Student: An arginine on one of the target's helices hydrogen-bonds to the backbone of our nanobody's CDR3 loop. The target is a restriction endonuclease from Actinomycetes, possibly a single domain: MRPNTHTVLYDPHGYFGAELPLDRVPYERLITAVLSWTDPATLPPHDYEQIALQLTGHARAVATDVRHHTDLLDDKSGPRALAEIILAEAQRRLDASHKGTLACVQNRARLVRALYERLDRLQPAPGDRTA

The starting nanobody is: QVQLVESGGGLVQAGGSLRLSCAASGFTSRVYLTHWYRQAPGKEREWVAAIANNGDRTHYADSVKGRFTISRDNAKNTVYLQMNSLKPEDTAVYYCNVVLILQDFELAEYWGQGTQVTVSS

A model of the two together, with the target as the first chain:
């Protein structure tokens, strides 16, 4: 591995990131920042469009993981029915055209957060939870 | 304001049938999940069946599968629970429960007041 010569608090070549589980921590930081913004002029529309694309792609990845865990649930249960309608609505919203607006970015951020909350409820035994 | 009105409960002999209705009014949300729950005296509330409004996918508890059918009439914004081959063990207050997915992707939950079903031997 050949390191870059610039000072880096983050690994821009991604080799430490490749050893982490899914990019959850960076996206949670992005979500927190995005949801804190109140002025639509904070960024130009093109930058909002790029953020919306990133959040959309990440939301689809999280939704895939939620789907996998949902498929393991007993199909004769209320928790499965709830997870399935959440996934179907998330898919419908992710398939809609995104816009280069703060509102769209924030809606995508809330969607990613909700999918992570669902994933956490579906996965760990009590001793494994990170809440 | 959202209101859920259950109807169709009553007294029926074992082996008989009833159809429960849950009519929803006062909301414009497009995506919701309707459940039926029941609570017998001295027991915890028990999930019975569910249907989603974004498709006709249905789910049933093992205790009622094959005897109960949940269905939806979108024109009337009403969900039905057809209960056949009723047993004394089905005696309970039956509750309609709706979970809406709001525009900001938060969930809102509503309950009806319940309708009594009594199955005599």
């Amino acid at each position: 591995m050949r390191p870059n010569t610039h000072t880096v608090l983050y690994d821009p070549h991604g080799y430490f990131g490749a050893e982490l589980p899914l990019d959850r921590v960076p996206y949670e930081r992005l979500i927190t920042a995005v949801l804190s913004w109140t002025d639509p002029a904070t960024l130009p529309p093109h930058d909002y469009e790029q953020i919306a694309l990133q959040l959309t792609g990440h939301a689809r990845a999280v939704a895939t993981d939620v789907r996998h865990h949902t498929d393991l649930l007993d199909d004769k249960s209320g928790p499965r029915a709830l997870a399935e309608i959440i996934l179907a609505e998330a898919q419908r919203r992710l398939d809609a055209s995104h816009k280069g607006t703060l509102a769209c970015v924030q809606n995508r951020a809330r969607l990613v957060r909700a999918l992570y909350e669902r994933l956490d409820r579906l996965q760990p035994a009590p001793g494994d939870r990170t809440a | 304001q959202v209101q859920l009105v259950e109807s169709g409960g009553g007294l029926v002999q074992a082996g008989g049938s009833l159809r429960l209705s849950c009519a929803a009014s006062g909301f414009t949300s497009r995506v919701y999940l309707t459940h039926w729950y029941r609570q017998a005296p001295g027991k915890e509330r028990e999930w019975v069946a569910a249907i989603a409004n974004n498709g006709d996918r249905t789910h049933y508890a093992d205790s009622v599968k094959g005897r109960f059918t949940i269905s939806r009439d979108n024109a009337k914004n009403t969900v039905y629970l057809q209960m056949n081959s009723l047993k004394p063990e089905d005696t309970a207050v039956y509750y309609c429960n709706v979970v809406l997915i709001l525009q900001d992707f938060e969930l809102a939950e509503y309950w009806g007041q319940g309708t009594q079903v009594t199955v005599s031997s």

What surrounds that arginine?

Tutor: Numbering sequentially along each chain, it is the target's R93. Nearby helices present hydrophobic A81, L82, I85, I86, L111 and A114, bordered by charged residues such as E84 and the loop residue K76. All structures and outcomes here are predicted, not measured.

Student: Changes always name nanobody residues, and the reference is the best design so far. What does A50→K + I101→L do? A50 in CDR2 grazes the target's A81, and I101 in CDR3 packs against I85, I86 and E89.

Tutor: Predicted binding is greatly reduced, and no reliable pose emerges. Lysine may crowd A81, or leucine's different branching may fit poorly; the pair doesn't separate these.

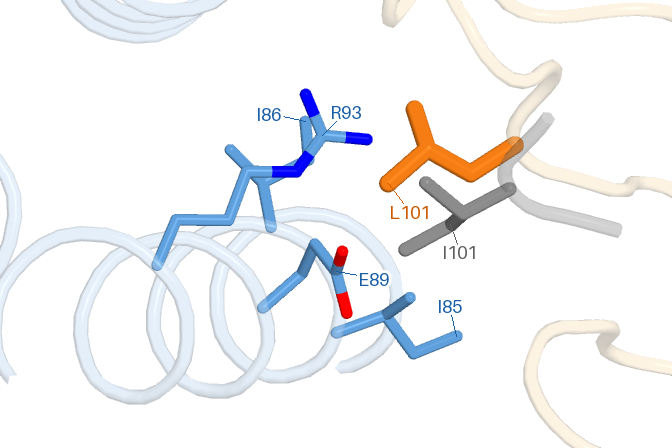
I101→L beside the target's I85, I86, E89 and R93, with the old side chain gray, the new orange and target residues blue. Only one of the repeated predictions is pictured each time, with dashes for its possible hydrogen bonds; the discussion ignores those that don't recur across predictions.

Student: And A50→M alone, at that light contact with A81?

Tutor: It is expected to be a weaker binder, again without a dependable pose. There is probably little room for a long side chain.

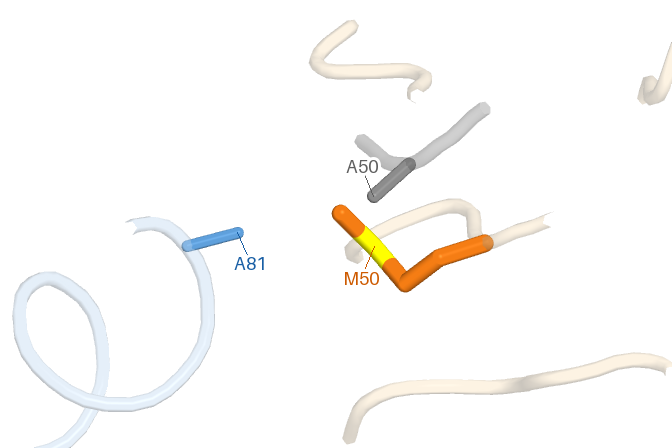
A50→M beside the target's A81.

Student: What about A52→V + F105→D? A52 in CDR2 rests on the target's I85, while F105 in CDR3 spans I86, E89, A90, R93, L111 and A114.

Tutor: The pair is computed to be highly unfavorable, leaving the pose uncertain. Putting a charge on that largely hydrophobic patch is a plausible cause, though valine could also contribute.

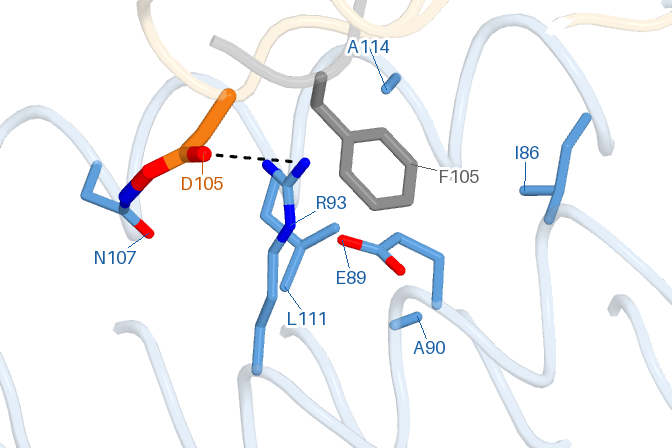
F105→D amid the target's I86, E89, R93, L111 and A114.

Student: N54 in CDR2 also lies against the target's I85. How does N54→V fare?

Tutor: Predicted binding is improved, and this becomes the reference. Valine makes no lasting target contact, so the gain may come from removing a polar group beside I85, or from loop shape.

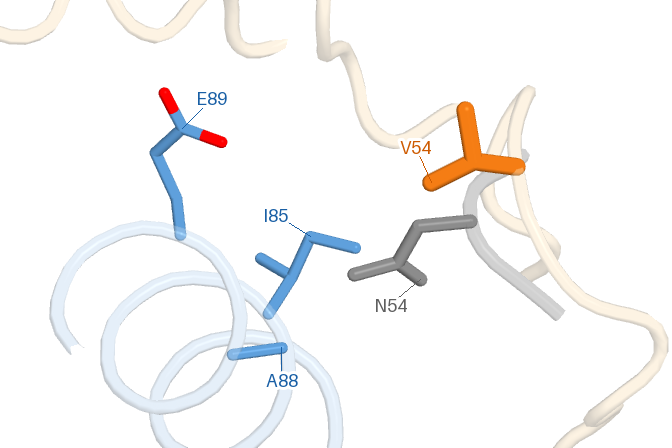
N54→V near the target's I85, A88 and E89.

Student: What of R57→K + F105→M? R57 in CDR2 forms a salt bridge with the target's E84 but sits near R80, and F105 covers the patch around L111.

Tutor: This variant is expected to be a stronger binder, and both changes carry forward. K57 keeps the bridge without the close approach to R80. M105 packs on R93, L111 and A114, while the nanobody's E106 now nears the target's E117. Less repulsion from R80 or a more adaptable hydrophobic side chain could explain the gain.

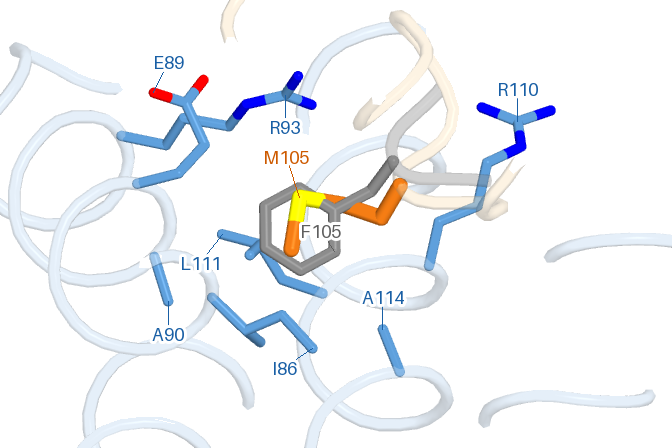
F105→M amid the target's I86, R93, L111 and A114.

Student: And L33→F + I101→L? L33 in CDR1 nestles against the target's A81, L82 and I85, and I101 against I85, I86 and E89.

Tutor: Predicted binding is sharply reduced, with no trustworthy pose. The ring may be too bulky. Both variants containing I101→L fare badly, but that change is never isolated.

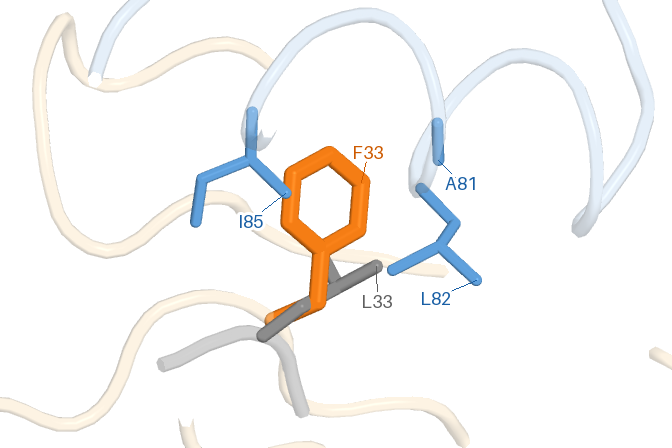
L33→F, laid onto the earlier design's pose, beside the target's A81, L82 and I85.

Student: Q103 in CDR3 hydrogen-bonds through its backbone to the target's R93. What does Q103→W do?

Tutor: It is computed to be favorable and joins the reference. The backbone bond persists, and tryptophan adds packing against R110. Its broad ring probably suits arginine's long chain and flat, charged tip.

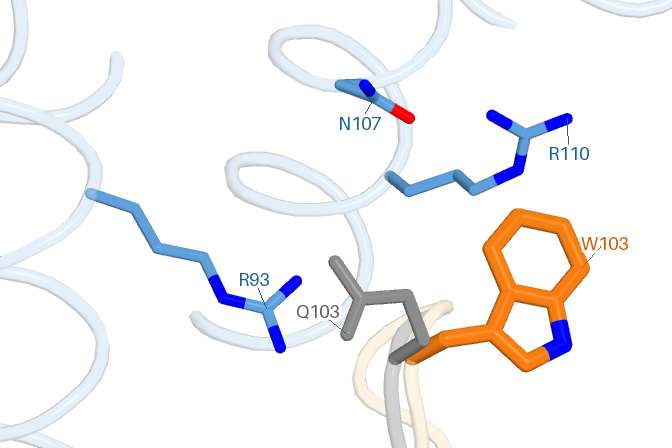
Q103→W with the target's R93, N107 and R110.

Student: How about V31→L + N53→Q? V31 in CDR1 contacts the target's I85 and E89; N53 in CDR2 just brushes I85.

Tutor: Expect a much weaker binder. L31 retains only E89, Q53 has no stable contact, and the nanobody's L102 loses its backbone bond to R93. The longer side chains may shift how the loops sit.

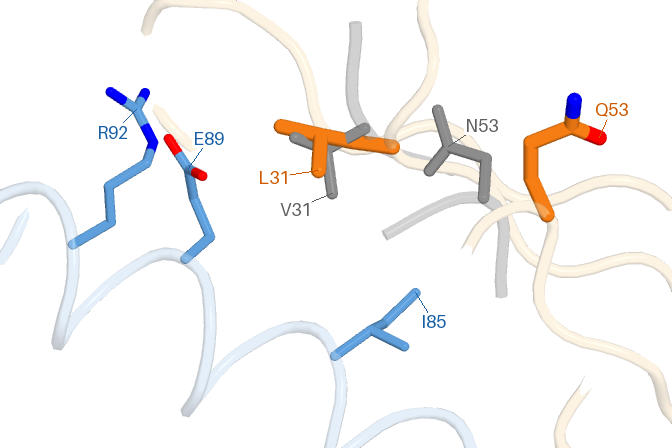
V31→L + N53→Q near the target's I85, E89 and R92.

Student: And N53→Q + V54→L? N53 skims the target's I85, and V54 at most grazes R92.

Tutor: Predicted binding is reduced. Neither new residue holds a contact, and the nanobody's H35 loses its packing on G78. N53→Q is common to this variant and the previous one, making it a suspect, though an unproven one.

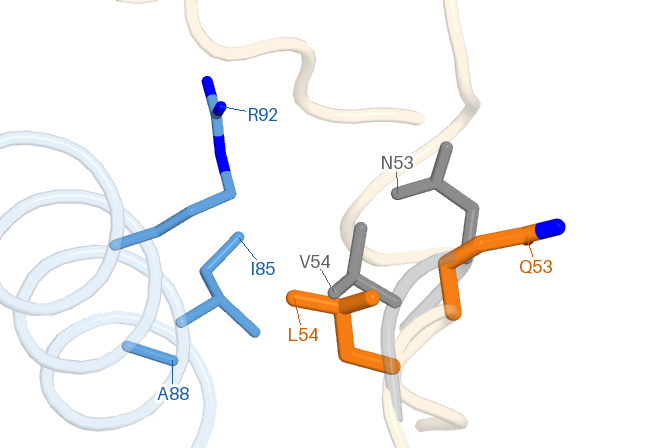
N53→Q + V54→L near the target's I85, A88 and R92.

Student: What happens with Y32→N + G55→N? Y32 in CDR1 hardly reaches the target's I85, and G55 in CDR2 has no regular contact.

Tutor: Predicted binding is improved, so the reference takes both. N32 still only brushes I85, N55 stays clear, and the nanobody's V99 loses its packing on L82. The contacts don't explain this gain.

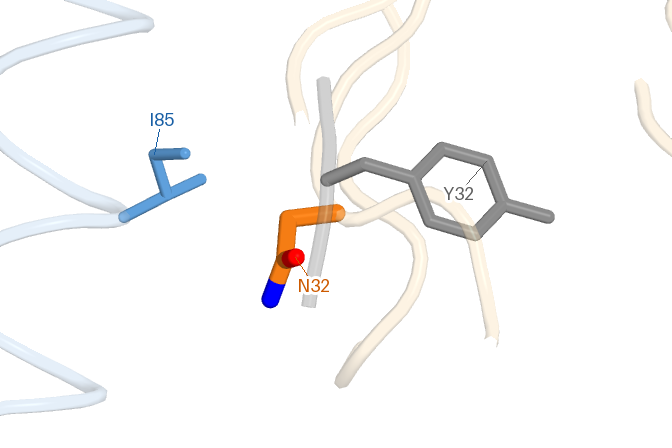
Y32→N beside the target's I85.

Student: What about L102→E + W103→R? Both CDR3 residues bond to the target's R93 through their backbones, and W103 leans on R110.

Tutor: Together they are computed to be strongly unfavorable. The backbone bonds survive, but the R110 packing goes. That loss, or a positive charge near the target's arginines, may be responsible, as may the new glutamate.

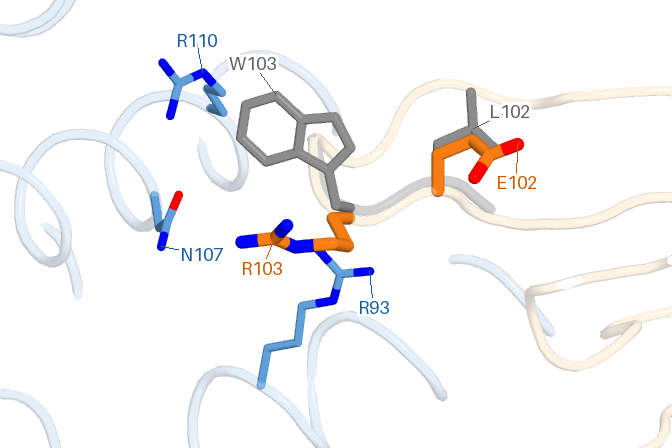
L102→E + W103→R with the target's R93, N107 and R110.

Student: And A52→E + W103→Y? A52 now lightly touches the target's I85, while W103 engages R93 and R110.

Tutor: This is expected to be a far weaker binder. Y103 keeps the R93 bond and trades R110 for packing and a hydrogen bond with N107. E52 packs on I85 but approaches the like-charged E84. Repulsion and the lost R110 contact are both plausible costs.

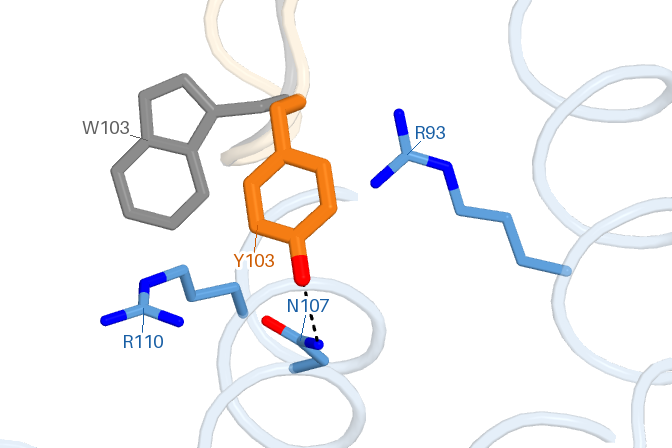
W103→Y with the target's R93, N107 and R110.

Student: E106 in CDR3 sits near the target's E117, another negative charge. What does E106→I give?

Tutor: Predicted binding is reduced. Isoleucine removes that pairing but finds no steady contact. The contacts offer no explanation; perhaps this position prefers a polar residue facing solvent.

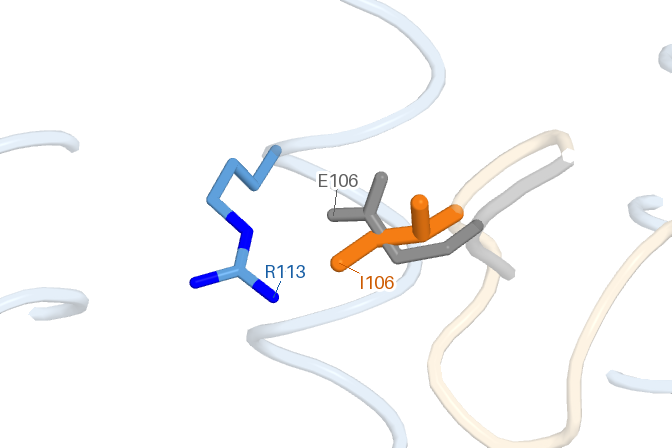
E106→I near the target's R113.

Student: And L107→A? That CDR3 leucine packs against the target's L82 and I86.

Tutor: The change is computed to be very unfavorable. Alanine loses those contacts, and the nanobody's I101 also comes off I86. Leucine likely both covers the hydrophobic surface and braces its loop.

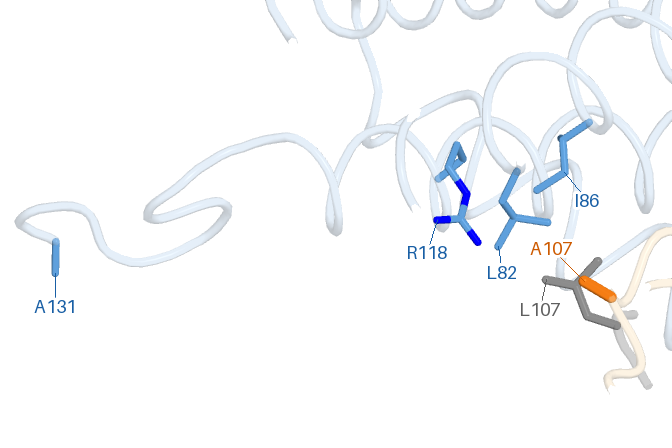
L107→A near the target's L82, I86 and R118.

Student: How does W103→D fare, where tryptophan meets the target's R93 and R110?

Tutor: It makes for a weaker expected binder. The backbone bond remains, but aspartate neither packs on R110 nor forms a salt bridge. This single change suggests that ring packing serves better here than opposite charge.

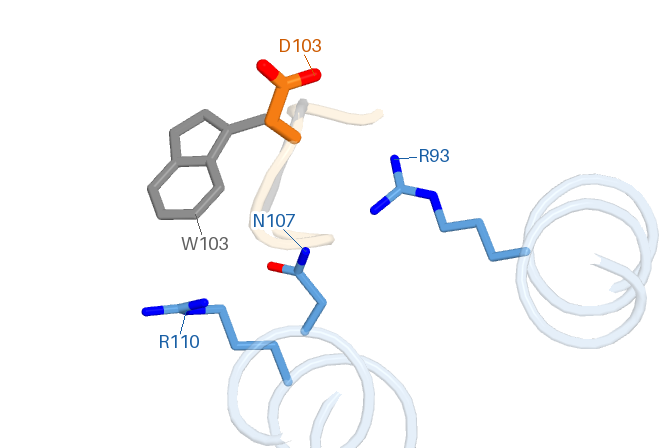
W103→D with the target's R93, N107 and R110.

Student: What about H59→K? H59 in CDR2 packs on the target's A81 and hydrogen-bonds to E84.

Tutor: Predicted binding is essentially unchanged, so H59 stays. Lysine keeps A81, forms salt bridges with D75 and E84, and bonds to D75's backbone. It also nears the positive R80, which may offset those attractions.

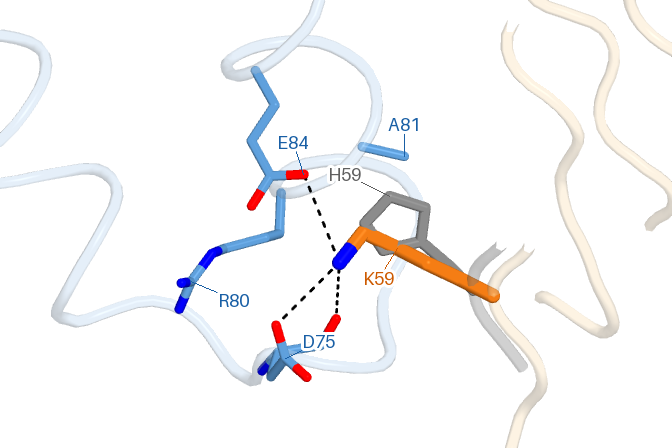
H59→K amid the target's D75, R80, A81 and E84.

Student: Which design is best overall?

Tutor: The one carrying Y32→N + N54→V + G55→N + R57→K + Q103→W + F105→M. Its predicted binding is greatly improved over the start, with a confidently modelled interface: QVQLVESGGGLVQAGGSLRLSCAASGFTSRVNLTHWYRQAPGKEREWVAAIANVNDKTHYADSVKGRFTISRDNAKNTVYLQMNSLKPEDTAVYYCNVVLILWDMELAEYWGQGTQVTVSS

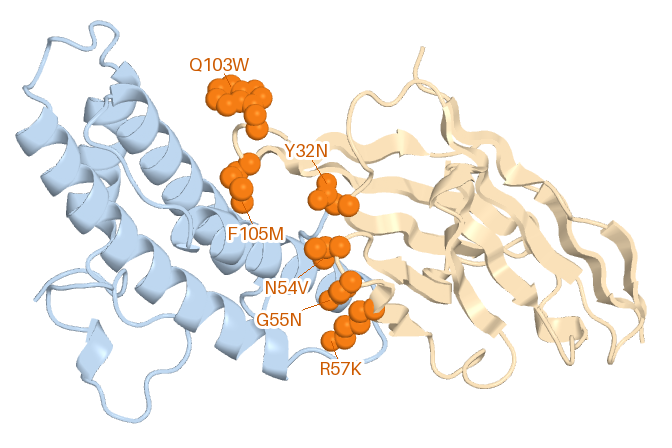
The final complex, with the target pale blue, the nanobody pale orange and side chains that differ from the start as orange spheres.

Student: So what does this target want from a binder?

Tutor: The predictions favor aliphatic side chains, the nanobody's L33, I101 and L107, over the target's A81, L82, I85 and I86, with L107 the most directly supported. They favor backbone bonds from positions 102 and 103 to R93, tryptophan at 103 against R110, and a hydrophobic residue such as methionine at 105 over L111 and A114. Toward the other end, K57 and H59 meet the target's E84, while framework W47 covers K76 to G78 and D62 pairs with K76.

They disfavor a long side chain at nanobody position 50, trimming L107, aspartate at 103 and isoleucine at 106. Paired changes also suggest caution with extra bulk at 31, 33 and 53, leucine at 101, and acidic residues at 52, 102 and 105. Added salt bridges, as at 59, need not improve predicted binding.